# Shaping a Minibinder for a Tenacibaculum Lipocalin

The target is a lipocalin family protein from the bacterium Tenacibaculum. Its binding site consists mostly of strands and loops, where aromatic and aliphatic side chains lie among polar and charged ones. The binder is a helical protein of 83 residues.

Target sequence: MKKIFLLLTVTLCSISCSPINDELPKEKEDINPTEDIILGTWKLSQQNGQAITDTCEKKDTYTFKEDGSYTIDDYSNQTGTCIKDEKNSYKGYWLNNNNNTYNLKKHGFTGPGADLNIEFSDNKQELTFSNNKLTYKKQ

Starting binder sequence: MFSEEFLEIKEEIEERVEEVFEELVKEYGVSPEDAEKIMEKIEELFGNGRMLQLYIGLNKNLVEVMVEWARKEILRLIEEAQQ

Backbone model:
């Protein structure tokens, strides 16, 4: 049953055989997270196209990084001072689906990620989540 | 930041998750101390609904999807606590 263990010691060199082909379609080979428009830091600015005036809510921040990670840093003034809301701040992973949608998923969540339609303004200084109409401004 | 639609969905999810939690705590004889720790972990994942806001409008069965996920996660945490 586990006698294969001794035979597998000879297969240490088999690792060199693993990466023979990258089946990724070549039409978009140069599209990668390092060049994505979403990269960077974005602060909450509008809801349903109307400016948010609460200075604490406007500190809510998405940061998208080249390694495929993102963070959400949300803020609350329910204590009388605007401080980071640790319960609503978290990290996760993003992927460009290459069809005007992005998959976002919270770290540690075992359910499905959200496929989100994200619209960028013409000058690429604002992004809007179409499903909830929240707009973030590039920092 | 929270629309009326989001708040209704969030409240329904929270209510149904609490019902599932109480059912499972009773069924598996979970101690009050373990029950509190398990609920804290579930609340941490949901936060104040911030994660759920990403899903609004994407899936017409969002309540059922999240409640089913919560059931599975609560069961996993109960099993872990009672080993």
């Amino acid at each position: 049953m586990k006698k294969i263990f001794l035979l597998l010691t000879v297969t240490l060199c088999s690792i060199s055989c693993s990466p023979i082909n990258d089946e990724l379609p070549k039409e978009k080979e140069d599209i990668n997270p390092t060049e994505d428009i979403i990269l960077g830091t974005w602060k909450l600015s509008q809801q349903n196209g109307q400016a948010i005036t609460d200075t604490c809510e406007k500190k809510d921040t998405y940061t998208f990084k080249e390694d495929g990670s993102y963070t959400i840093d949300d803020y609350s003034n329910q204590t009388g001072t605007c401080i980071k809301d640790e319960k609503n701040s978290y990290k996760g992973y993003w992927l460009n689906n290459n069809n005007n949608t992005y998959n976002l998923k919270k770290h540690g969540f075992t359910g499905p990620g959200a496929d989100l339609n994200i619209e960028f303004s013409d000058n690429k200084q604002e992004l809007t989540f179409s499903n909830n109409k929240l707009t973030y401004k590039k920092q | 930041m929270f629309s009326e639609e989001f708040l209704e969905i969030k409240e329904e999810i929270e209510e149904r998750v609490e019902e599932v939690f109480e059912e499972l705590v009773k069924e598996y004889g979970v101690s009050p101390e373990d029950a509190e720790k398990i609920m804290e972990k579930i609340e941490e994942l949901f936060g104040n609904g911030r994660m759920l806001q990403l899903y609004i409008g994407l899936n017409k069965n969002l309540v059922e999807v999240m409640v089913e996920w919560a059931r599975k996660e609560i069961l996993r945490l109960i099993e872990e606590a009672q080993q």

All structures and effects on binding described here are computed predictions, not laboratory measurements. Each mutant is made from the running best and compared with it, beginning with the starting design.

## Helix 3 and its flanking loops

The first change, N48W, falls in the binder loop between helices 2 and 3, where Asn48 rests against target Asn88. The mutant is a far poorer predicted binder. It has no reliable bound arrangement, so no new contacts can be assigned. A plausible reading is that an indole ring cannot stand in for a small, polar amide beside this target loop.

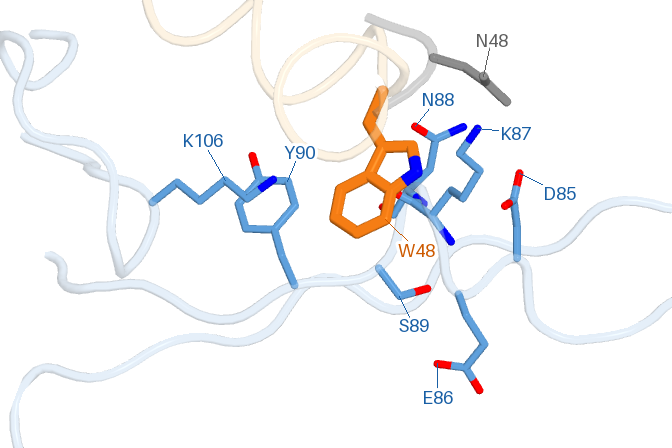
N48W is overlaid on the earlier pose near target Lys87, Asn88 and Tyr90, with the old side chain gray, the new one orange and target residues blue. Here and below, any dashes link polar atoms that lie close in one sampled model; the text goes by what most predictions agree on, which may be fewer bonds.

The next mutant combines F46H, Q53I and L58F. Binder Phe46 in helix 2 only grazes target Lys106, and Gln53 in helix 3 brushes target Asn131 and Asn132, while Leu58 in the following loop nestles against target Ala114, Leu116 and Asn131. Together the changes are predicted to impair binding severely, leaving the binder's placement uncertain. A rigid ring may fit badly in the space that leucine fills, but the three effects cannot be separated.

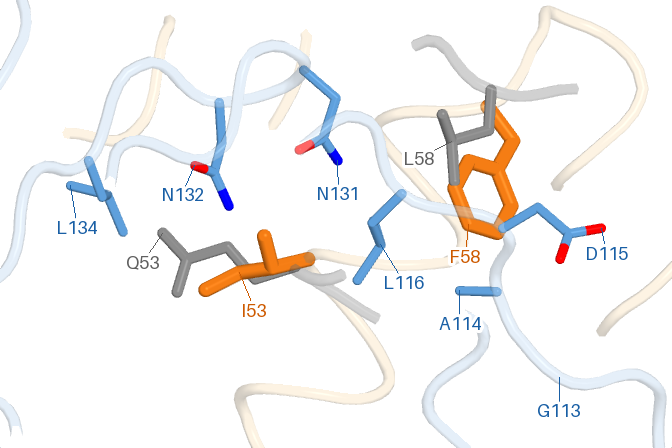
L58F and Q53I are overlaid on the earlier pose near target Ala114, Leu116, Asn131 and Asn132.

N48L replaces the binder asparagine beside target Asn88 with a side chain of similar size. The modelled interaction gets much weaker, and no dependable complex emerges. Since leucine fares badly as well as tryptophan, bulk alone is an unlikely explanation, and the amide's polarity probably matters.

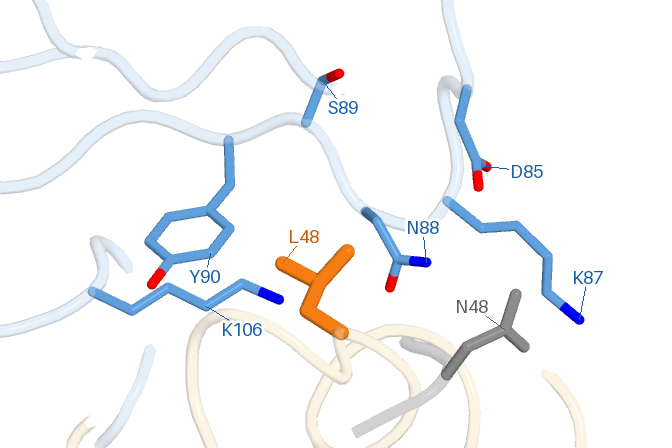
N48L is overlaid on the earlier pose beside target Lys87, Asn88 and Ser89.

In the loop after helix 3, binder Ile56 hydrogen bonds through its backbone to target Asn131. The change I56F gives a far better predicted binder, which becomes the running best. Phe56 keeps the same bond, and the gains lie elsewhere: the backbones of binder Gly49 and Arg50 bond to target Asn88, and Arg50 adds a salt bridge with target Asp60 to its existing one with Asp74. The ring may act indirectly, settling helix 3 into a more favorable position.

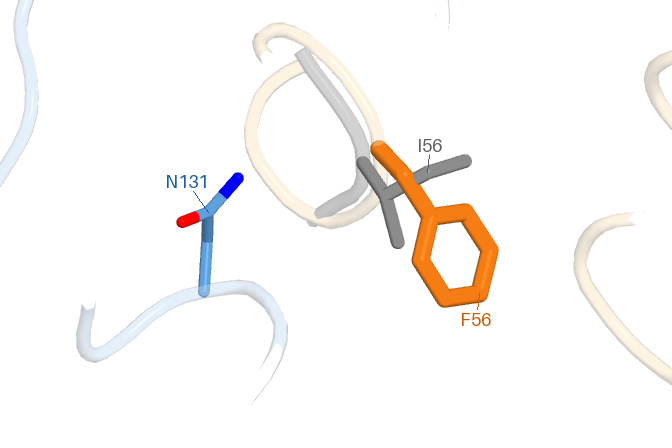
I56F is shown with target Asn131.

F56L puts an aliphatic side chain at the same position, where Phe56 contacts target Asn131 through the main chain. This change is predicted to impair binding, so Phe56 stays. The backbone bond survives, but binder Arg50 loses its bridge to target Asp60, and binder Leu54 loses its packing against target Leu104. Both isoleucine and leucine trail phenylalanine, which suggests that the ring's size or shape helps position nearby binder residues.

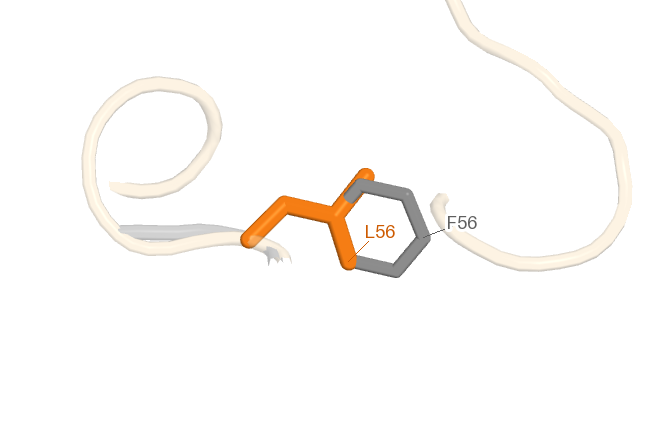
F56L is shown with the old binder laid onto the new pose.

N48T introduces a short, polar side chain where binder Asn48 now leans on target Lys87 and makes a backbone hydrogen bond to target Asn88. The result is a much poorer predicted binder, with no trustworthy docking arrangement. Polarity alone seems insufficient: threonine branches close to the backbone and lacks the reach and bonding pattern of asparagine.

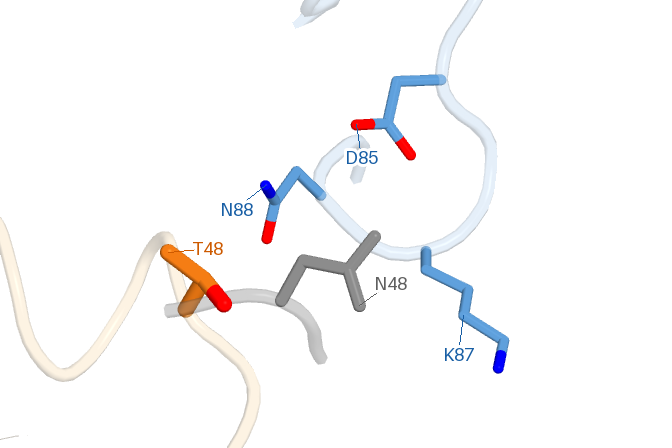
N48T is overlaid on the earlier pose near target Asp85, Lys87 and Asn88.

Binder Tyr55, in helix 3, lies against target Gly113 and Ala114 and hydrogen bonds to the backbone of target Pro112. With Y55D, the modelled interaction gets far weaker, and the binder cannot be placed with confidence. Aspartate is probably too short to reproduce that bond, and it puts a charge that is costly to bury where a flat ring covered the target's main chain.

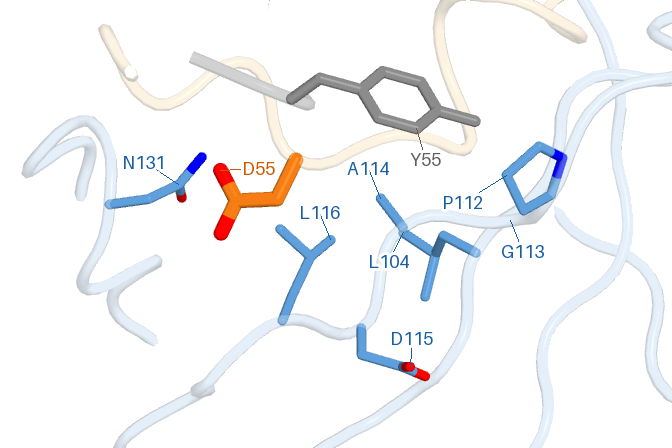
Y55D is overlaid on the earlier pose near target Pro112, Gly113 and Ala114.

## Helix 4 and the amino terminus

E73I removes a glutamate in binder helix 4 that hydrogen bonds to target Thr110. The change is predicted to improve binding and is carried forward. Ile73 packs against target Phe109, so a hydrophobic contact may repay the lost polar one.

Other contacts shift too. Binder Met1 meets target Ile52, binder Phe2 meets target Asn88, and binder Glu44 forms a salt bridge with target Lys106. Meanwhile, binder Glu44 and Leu45 lose their backbone bonds to that lysine, and binder Asn48 no longer leans on target Lys87. The benefit therefore need not be purely local.

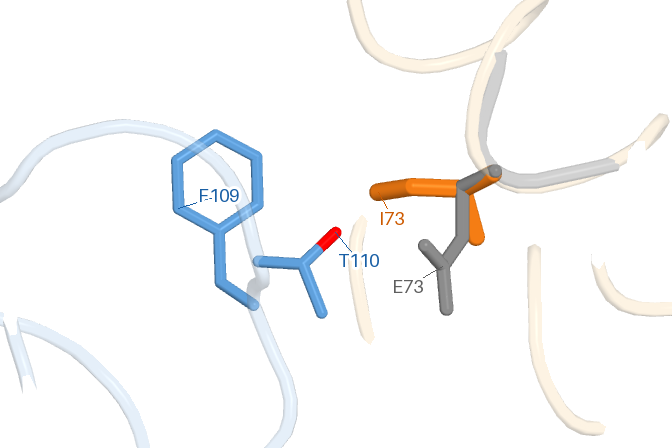
E73I is shown beside target Phe109 and Thr110, with the old binder laid onto the new pose.

The following mutant carries M1G, G49K and I73E. Beforehand, binder Met1 touches target Gln47, Ile52 and Glu57; Gly49, at the start of binder helix 3, bonds through its backbone to target Asn88; and binder Ile73 sits against target Phe109. The modelled interaction gets stronger, and all three changes enter the running best.

Binder Gly1 makes a backbone bond to target Glu57, Lys49 adds packing to its bond with target Asn88, and the restored Glu73 bonds to and rests on target Thr110. Binder Leu58 gains contact with target Asn131, while binder Phe2 leaves target Asn88, and target Lys106 loses its bridge to binder Glu44 and its packing with binder Leu45. Lysine's long side chain may supply surface that glycine lacks, though no single change can take the credit.

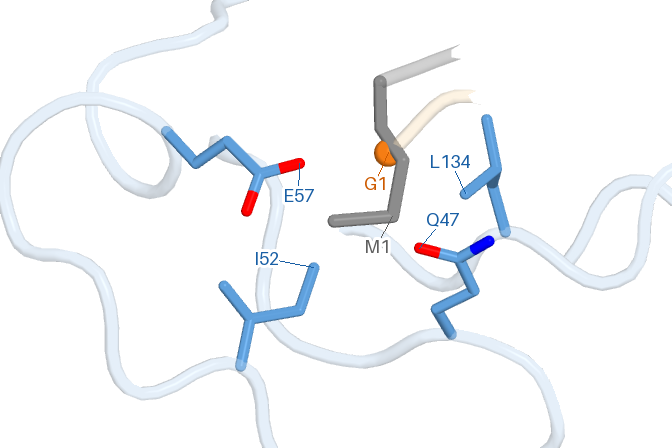
M1G is shown with target Gln47, Ile52, Glu57 and Leu134.

M66Y alters a residue in binder helix 4 that, in the running best, makes only glancing contact with target Phe109. The mutant is a far poorer predicted binder and has no well-defined bound position. So slight a contact does not explain the loss; perhaps the stiff ring disturbs packing within the binder.

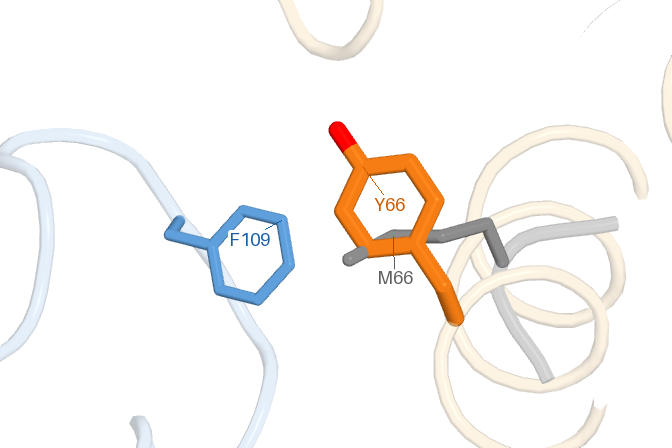
M66Y is shown with target Phe109.

## The turn between helices 2 and 3

S3Q, G47W and N48L come together in the next mutant. Binder Ser3, near the amino terminus, skims target Gln47, and Gly47, at the end of helix 2, lightly touches target Lys87 and Asn88. Binder Asn48 now hydrogen bonds to the backbones of target Lys87 and Ser89 while packing against target Asn88 and Tyr90. The combination is predicted to impair binding greatly and yields no credible pose. N48L, damaging alone in an earlier background, could suffice, although a tryptophan in place of glycine might also crowd the turn.

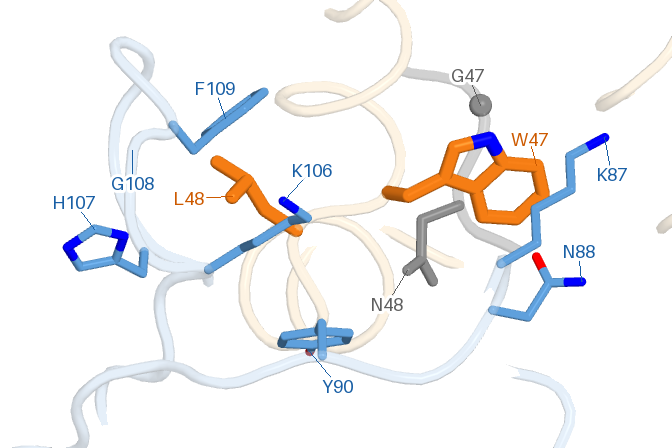
N48L and G47W are overlaid on the earlier pose near target Asn88, Tyr90, Lys106 and Phe109.

Another combination joins N48L with M51P and L58D. Binder Asn48 holds the target stretch from Lys87 to Tyr90, Met51 in helix 3 fits against target Tyr90, Lys106 and Phe109, and binder Leu58 meets target Ala114 and Asn131. The modelled interaction becomes much weaker, with no reliable contacts to inspect. Each change is a possible cause: leucine removes the amide, proline can distort a helix, and aspartate puts charge at a packing position.

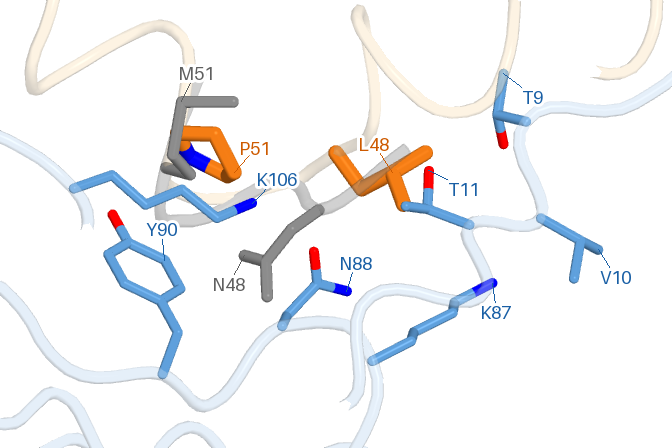
N48L and M51P are shown with target Lys87, Asn88, Tyr90 and Lys106.

N48Y, on its own, substitutes a phenol for the binder amide that bonds to the backbones of target Lys87 and Ser89. This makes a far poorer predicted binder whose position on the target is unresolved. Tyrosine can hydrogen bond, but its hydroxyl probably lies too far out to serve the same partners.

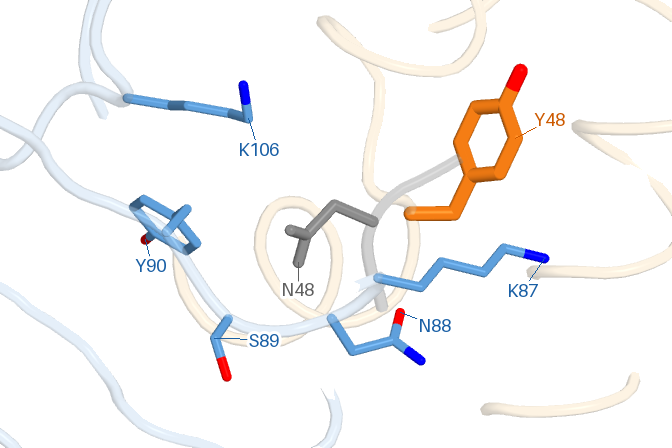
N48Y is overlaid on the earlier pose near target Lys87, Asn88, Ser89 and Tyr90.

F46L, N48Q and E73D each preserve a side chain's broad chemical class. In the running best, binder Phe46 lies against target Phe109, Asn48 bonds to target Lys87 and Ser89, and Glu73 engages target Thr110. The set is predicted to impair binding sharply.

Many contacts nevertheless persist. Binder Leu46 still meets target Phe109. Binder Gln48 keeps the bond to target Lys87 and the packing on target Asn88 and Tyr90, but lacks the bond to Ser89. Binder Asp73 bonds to target Thr110 without packing on it. Elsewhere, binder Lys49 loses its packing on target Asn88, while binder Gly1 and Glu44 gain backbone bonds to target Gln47 and Lys106, respectively. Glutamine's extra methylene may misplace the amide, although this mutant does not isolate that effect.

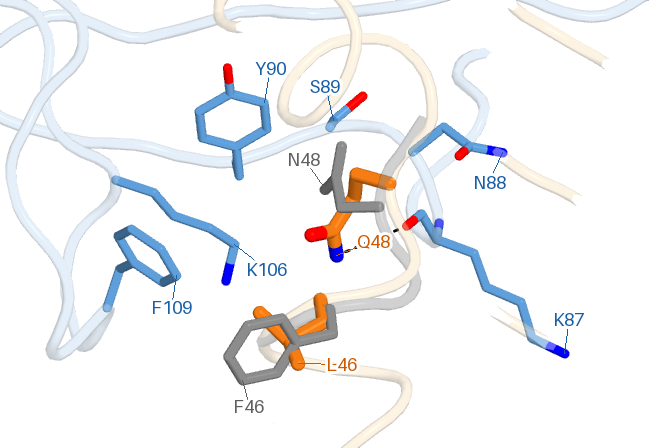
N48Q and F46L are shown with target Lys87, Asn88, Ser89, Tyr90 and Phe109.

## The sides of helices 2 and 3

Binder Leu45, in helix 2, sits against target Gly108 and Phe109. L45Y leaves predicted binding about the same, and the running best keeps leucine. Tyr45 retains those contacts, reaches target Lys106 and bonds to the backbone of target Gly108. Binder Glu44 also regains its salt bridge with target Lys106, but binder Asn48 loses its bond to target Ser89. The gains and the loss may roughly cancel.

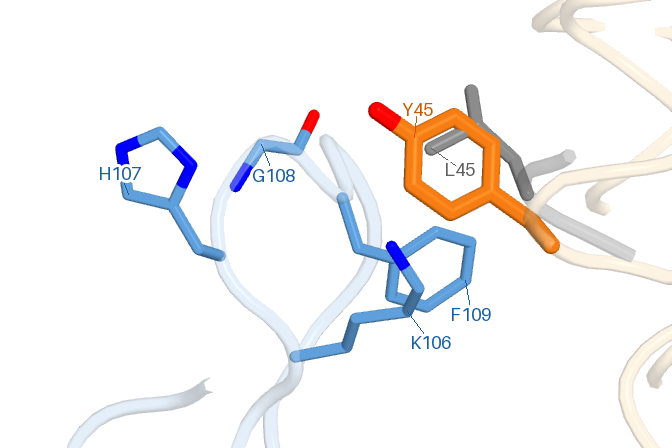
L45Y is shown with target Lys106, His107, Gly108 and Phe109.

Q53Y replaces a glutamine in binder helix 3 that rests on target Asn132. The modelled interaction is essentially unchanged, so Gln53 stays. Tyr53 makes a backbone bond to target Asn132 and packs against both it and target Leu134. Binder Leu54 also reaches target Ala114 and Leu116, and binder Gly1 bonds to target Gln47. The contacts do not explain why these additions bring no net benefit.

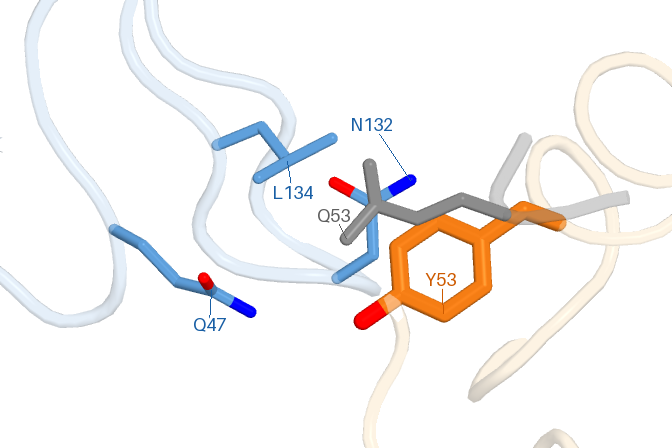
Q53Y is shown with target Gln47, Asn132 and Leu134.

## The interface as a whole

The best design of the series differs from the start by M1G, G49K and I56F, and it is a far better predicted binder, with a confidently modelled interface.

Final binder sequence: GFSEEFLEIKEEIEERVEEVFEELVKEYGVSPEDAEKIMEKIEELFGNKRMLQLYFGLNKNLVEVMVEWARKEILRLIEEAQQ

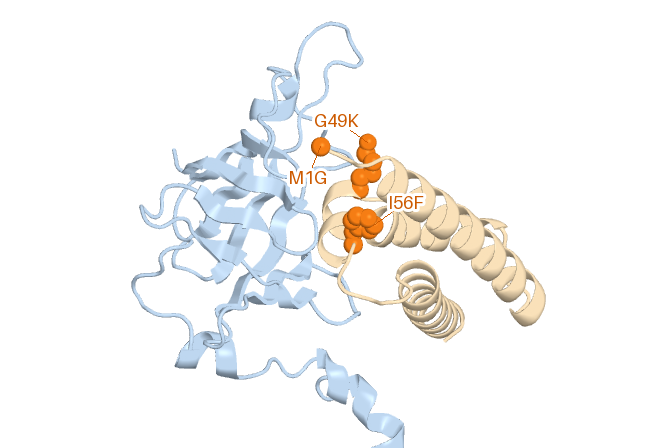
The whole final complex is shown with the target pale blue, the binder pale orange and the side chains that differ from the start as orange spheres.

The predictions favor a binder that presents helix 3 and its flanking loops to the target. Binder position 48 calls for asparagine, whose compact amide bonds to the backbone of target Lys87 and Ser89. Position 55 favors tyrosine over aspartate against target Pro112 to Ala114, and position 56 favors phenylalanine over isoleucine or leucine, probably as support for its neighbors. Binder Arg50 supplies positive charge to target Asp60 and Asp74. Hydrophobic binder residues Leu45, Phe46, Met51 and Trp69 gather around target Phe109, while binder Leu54 and Leu58 cover target Leu104 and Ala114. These charged and hydrophobic roles rest mainly on modelled contacts rather than isolated changes.

There is more freedom at binder positions 45 and 53, which accept tyrosine without predicted gain. At position 73, isoleucine is favored as a single change, yet glutamate serves in the best design alongside Gly1 and Lys49. The predictions argue against replacing Asn48, even with a similarly sized or polar residue, and against aspartate at 55 or tyrosine at 66. They also advise caution with proline at 51 and with phenylalanine or aspartate at 58, although these appear only in combinations.